# A nanobody against ExbD/TolR

A tyrosine on a helix was the landmark of this site on the biopolymer transport protein ExbD/TolR from Oxalobacteraceae. The site also took in neighbouring helical positions, a short strand and a loop near the C-terminus.

Target sequence: MVNIDIDFDGTILWDGNVIPDHASLEEHMRAVAAIPDQPEMHLRPNKLVAYKTVASVMAAAQRLGVTKIGMVGNEQFVD

Starting nanobody: QVQLQESGGGLVQAGGSLRLSCAASRSISDADSMNWYRQPPGMQRELVATIFRGGITFYADSVKGRFTISRDRARNTVYLQMNSLKPEDTGVYYCNALYYDPSLDDLDSYWGQGTQVTVSS

Both chains are numbered sequentially, without an antibody numbering scheme. In the starting model, target Y51 formed hydrogen bonds with binder S33, N35 and T50, while the binder's CDR2 loop lay over target M58, I69 and M71. All structures and outcomes here were computed, and none was confirmed by experiment. Replacements were always made in the binder, and each mutant was compared with the parent sequence, meaning the best design up to that point.

Mutant 1. F52L+R53K+L107I was far inferior by the score, and the complex could not be modelled reliably. In the parent, F52 of CDR2 had rested against target A55, M58 and M71, while R53 only grazed target Q62. L107 of CDR3 had touched target A55 and S56, with a backbone hydrogen bond to target K52. Reshaping either hydrophobic side chain may have spoiled the fit, but the replacements could not be judged separately.

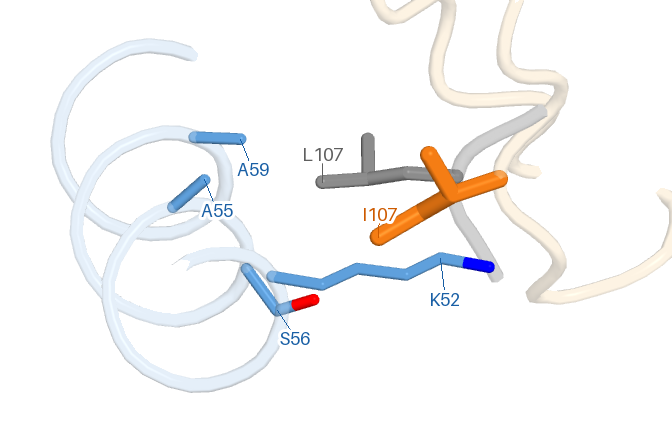
L107I overlaid on the parent pose near target K52, A55, S56 and A59, with the old side chain gray, the new one orange and target residues blue. Throughout, dashed lines are the polar contacts of just the one model drawn; the discussion ignores those that don't recur across predictions.

Mutant 2. With I56R+Y100D, predicted affinity fell sharply, and no dependable binding mode emerged. Binder I56 had lain against target I69, and Y100 of CDR3 against target R63. Placing a charge on a nonpolar surface is usually costly, and removing the aromatic ring may also have contributed.

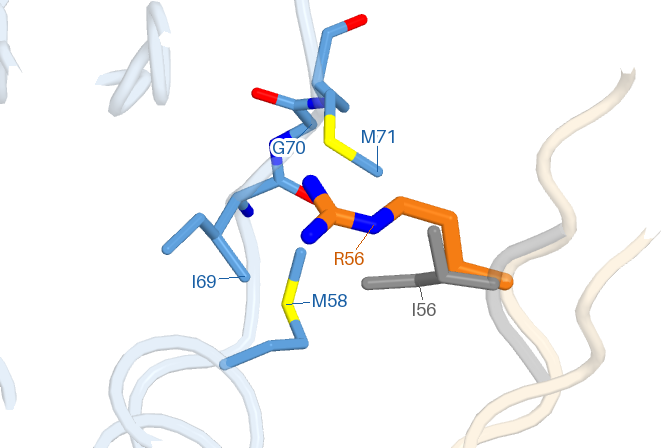
I56R overlaid on the parent pose beside target M58, I69, G70 and M71.

Mutant 3. R53K+G54L, both in CDR2, came out ahead in the prediction. K53 made a backbone hydrogen bond to target Q62 and settled against it, where arginine had hardly reached. L54 kept the glycine's backbone bond to Q62 and added side-chain contact. Binder D32 also bonded to Q62 and binder I56 reached target M58, although framework R45 and L47 lost their backbone bonds to target D79 and F77. A closer fit around Q62 apparently outweighed those losses, and the pair entered the parent sequence.

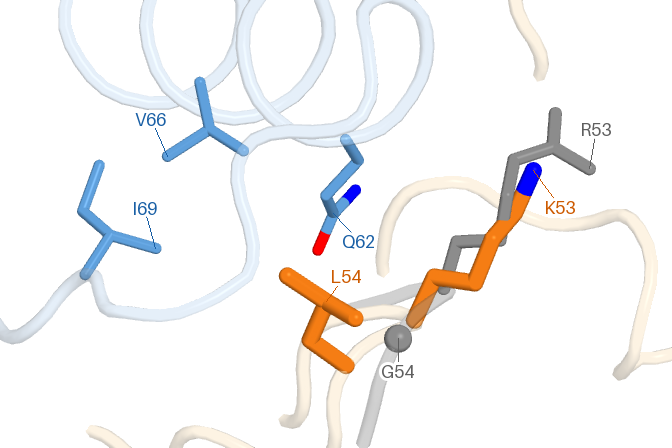
G54L and R53K with target Q62, V66 and I69.

Mutant 4. D101N was predicted to be harmless but brought no gain. Neither residue at this CDR3 position held a lasting contact with the target, which probably explains why the charge mattered so little. The parent was retained.

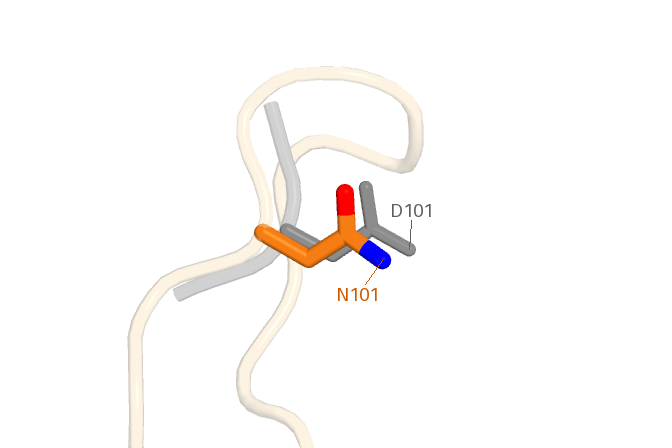
D101N, with no target residue near enough to be drawn.

Mutant 5. T57I left predicted affinity essentially unchanged. Neither the hydroxyl-bearing threonine nor the nonpolar isoleucine engaged the target consistently from this CDR2 position, and the replacement was not adopted.

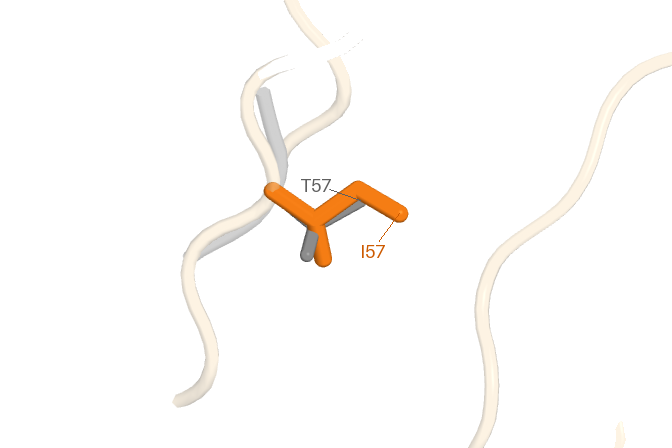
T57I, with no target residue within drawing distance.

Mutant 6. I56L finished level with the parent in the prediction. Isoleucine had touched target M58 and I69, whereas leucine touched target M58, G70 and M71. The patch seemed to accept either aliphatic shape, and isoleucine stayed.

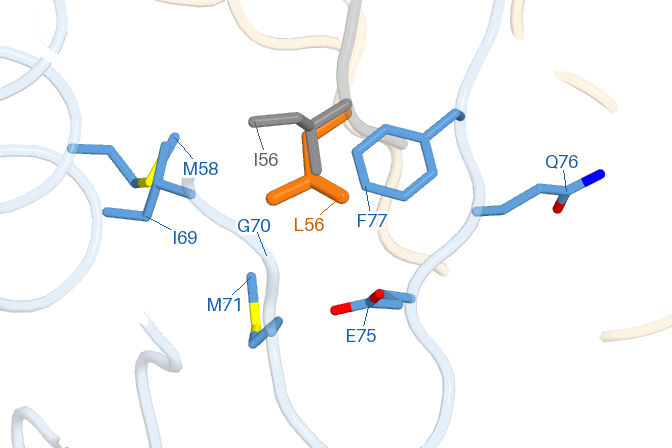
I56L beside target M58, I69, G70 and M71.

Mutant 7. F52I was expected to be a much weaker binder and could not be placed on the target with confidence. The phenylalanine had spanned target Y51, A55, M58 and M71. This single replacement showed that hydrophobicity alone was insufficient here, presumably because a smaller, branched side chain could not cover the same surface as a flat ring.

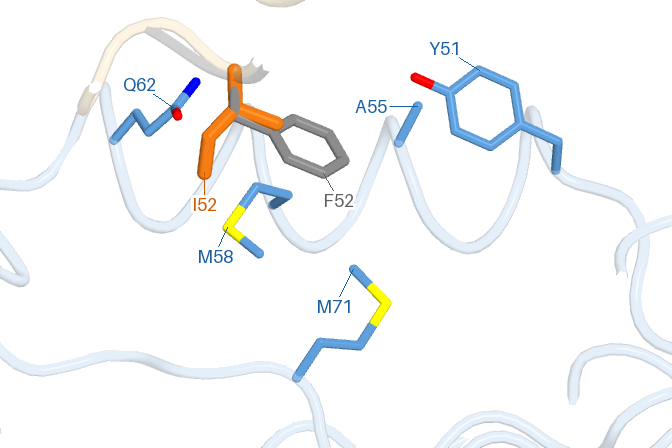
F52I overlaid on the parent pose among target Y51, A55, M58 and M71.

Mutant 8. F52M+I56G fell far behind in the prediction. Binder M52 kept contact with target M58 and reached Q62, but gave up Y51, A55 and M71. Glycine, having no side chain, lost the hold of I56 on target M58 and I69. Binder S33 and L98 also let go of target Y51. Hydrogen bonds regained by binder L47, T50 and D105 apparently could not offset the thinner hydrophobic contact, and the mutant was discarded.

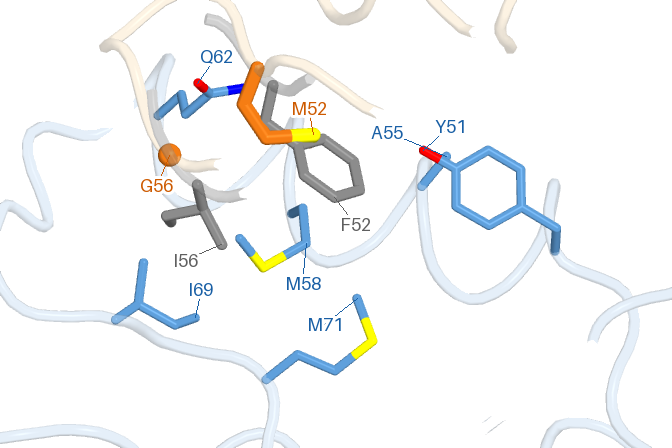
F52M and I56G with target Y51, A55, M58, Q62, I69 and M71.

Mutant 9. F52M+L98M+D106S was predicted to be very harmful, and its placement was uncertain. Besides removing the ring at binder position 52, it altered L98, which had leaned on target Y51, and D106, which had formed a salt bridge with target K52. The result fitted a need for F52, though the CDR3 replacements may have shared the blame.

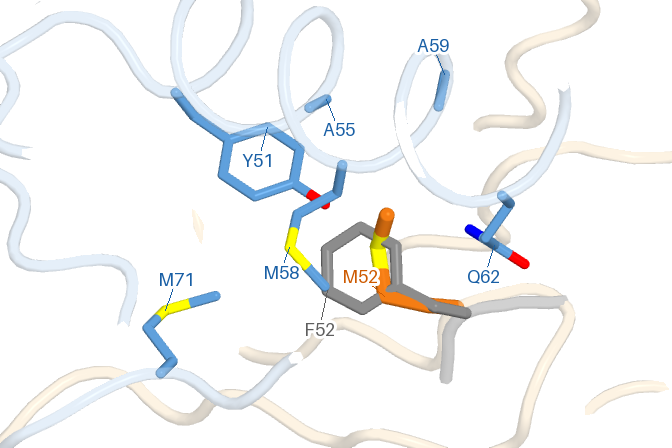
F52M with target Y51, A55, M58, A59, Q62 and M71.

Mutant 10. Predicted affinity rose with F58M. The binder's phenylalanine had contacted target M71 and the loop residues E75 and F77. Methionine kept M71 and met target Y51 instead of the loop. Its flexible, nonpolar chain plausibly fitted between those two residues better than a rigid ring, and it was carried forward.

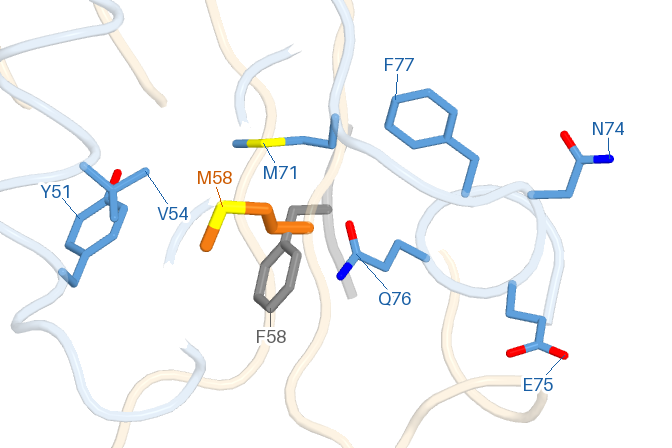
F58M with target Y51, M71, E75 and F77.

Mutant 11. D32S+I56V+T57I was superior by the score. In CDR1, S32 gave up the aspartate's contact with target A59 but kept the backbone bond to target Q62 and added side-chain hydrogen bonding to it. V56 preserved the contacts with target M58, I69 and M71. I57 formed a backbone hydrogen bond to target N74, where threonine had only brushed Q76. The salt bridge from binder D106 to target K52 disappeared. The new hydrogen bonds may explain the gain, but no replacement could be singled out, and T57I alone had been neutral in an earlier parent. All three were kept.

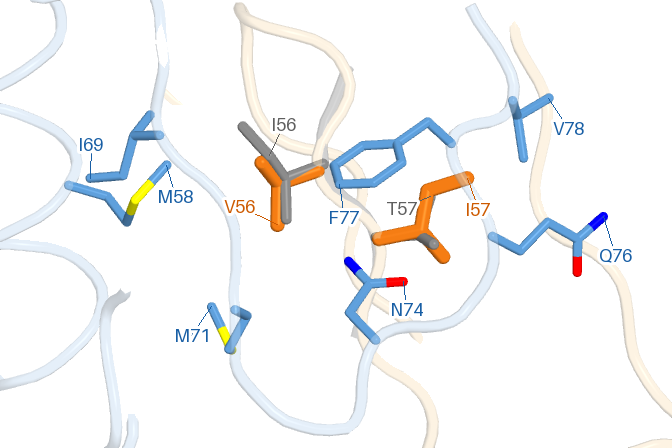
I56V and T57I with target M58, I69, M71, N74 and Q76.

Mutant 12. Y100H+D105N+L107Y, all in CDR3, was far inferior by the score and yielded no trustworthy complex. Y100 had lain against target R63, and D105 had formed a salt bridge with R63 despite sitting near the like charge of target E26. L107 had covered target A55 and A59. Loss of the salt bridge or crowding of the alanines by tyrosine could have been responsible.

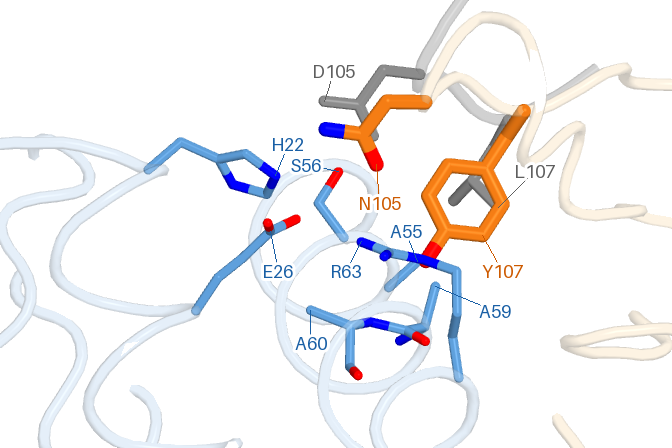
L107Y and D105N overlaid on the parent pose near target E26, A55, A59 and R63.

Mutant 13. For S33T+D105R+L107F, predicted affinity dropped steeply, again without a reliable model. Threonine added a methyl group where binder S33 bonded to target Y51. Arginine might have complemented target E26, but it put a positive charge near target R63, and phenylalanine brought more bulk to the alanine surface. Any of these could have disturbed the interface.

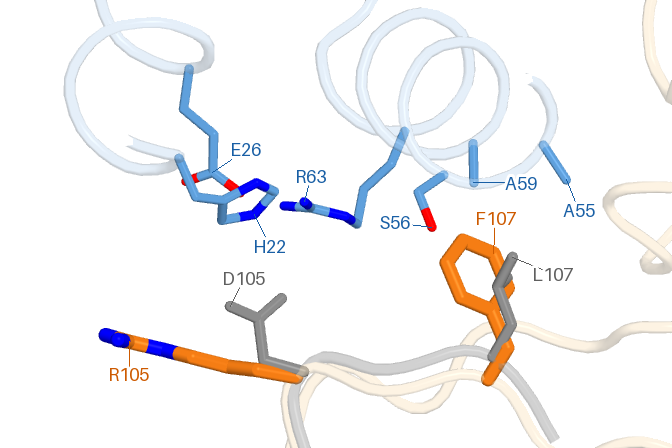
L107F and D105R overlaid on the parent pose near target E26, A55, A59 and R63.

Mutant 14. K53G+M58F was expected to be a weaker binder. G53 lost the lysine's backbone bond to target Q62, and binder S32 and L54 lost their bonds to it too, while making new contacts with target A59, and with A61 and I69, respectively. Binder F58 left target M71 for E75, Q76 and F77. The decline agreed with mutant 10, although the loosened grip on Q62 was an equally plausible cause. The parent was retained.

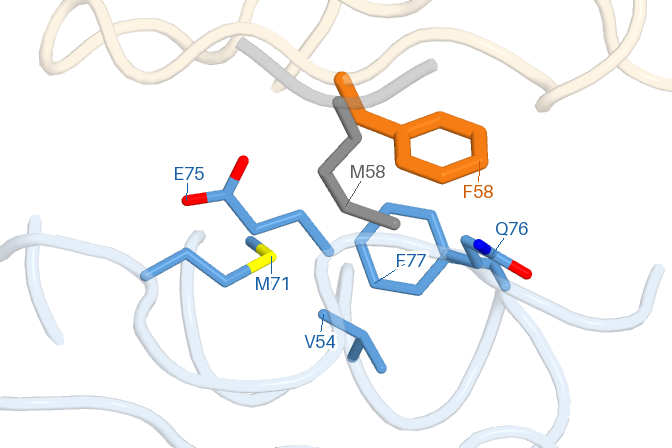
M58F with target V54, M71, E75, Q76 and F77.

Mutant 15. L54E+V56M came out far behind in the prediction, with no well-defined arrangement on the target. Binder L54 had both bonded to and rested against target Q62, and V56 had sat on target M58, I69 and M71. A charge near this largely nonpolar patch, or a longer chain within it, may have been hard to accommodate.

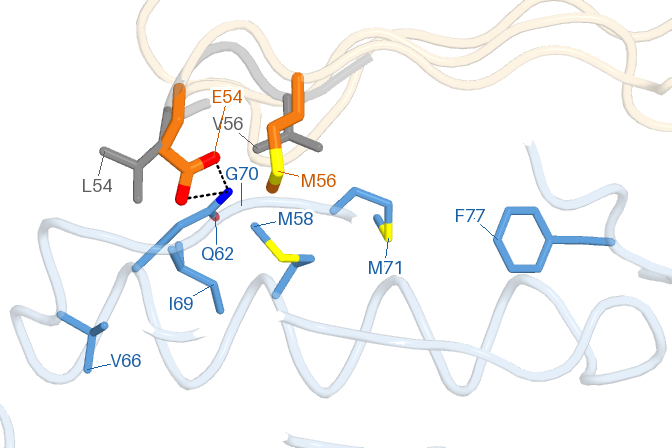
V56M and L54E overlaid on the parent pose near target M58, Q62, V66, I69 and M71.

Mutant 16. F52Y+G55D was predicted to be strongly harmful, and the binding mode remained unresolved. Binder F52 had contacted target A55 and M58, while G55 had skimmed target F77 and V78. The added hydroxyl may have lacked a partner, or aspartate may have strained a CDR2 turn suited to glycine.

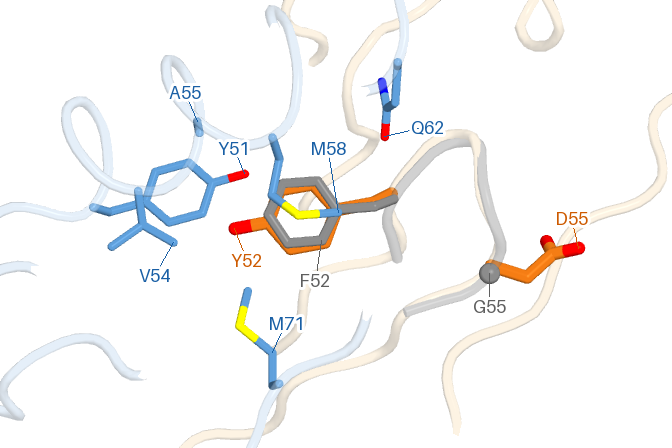
F52Y and G55D overlaid on the parent pose near target Y51, A55, M58 and M71.

The best design was mutant 11, carrying D32S+R53K+G54L+I56V+T57I+F58M. It was far superior to the start by the score, and its interface was modelled with confidence.

Final nanobody: QVQLQESGGGLVQAGGSLRLSCAASRSISDASSMNWYRQPPGMQRELVATIFKLGVIMYADSVKGRFTISRDRARNTVYLQMNSLKPEDTGVYYCNALYYDPSLDDLDSYWGQGTQVTVSS

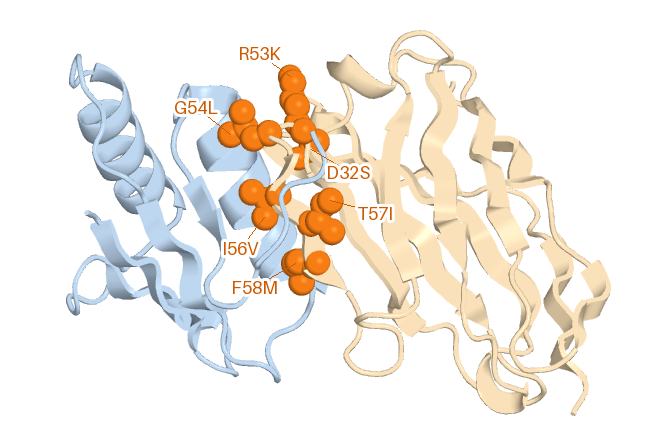
The final complex, with the target pale blue, the binder pale orange and the side chains that differ from the start as orange spheres.

The predictions favored a binder that enclosed target Y51, bonded to target Q62 and covered the nonpolar surface beside them. Y51 took hydrogen bonds from the small polar S33 and N35, with binder L47, T50 and L98 around it. Q62 was held by binder S32 and the backbone of K53 and L54. The nonpolar surface, formed by target A55, M58, I69 and M71, favored phenylalanine at binder position 52, valine, isoleucine or leucine at 56, and methionine over phenylalanine at 58. In CDR3, Y100 and an acidic D105 met target R63, and L107 covered target A55 and A59.

The clearest change to avoid was replacing F52, since every mutant that did so fared far worse in the prediction. Charge at binder positions 54 to 56, glycine at 53 or 56, loss of the acid at 105 and aromatic bulk at 107 were also disfavored, though only as parts of combined replacements.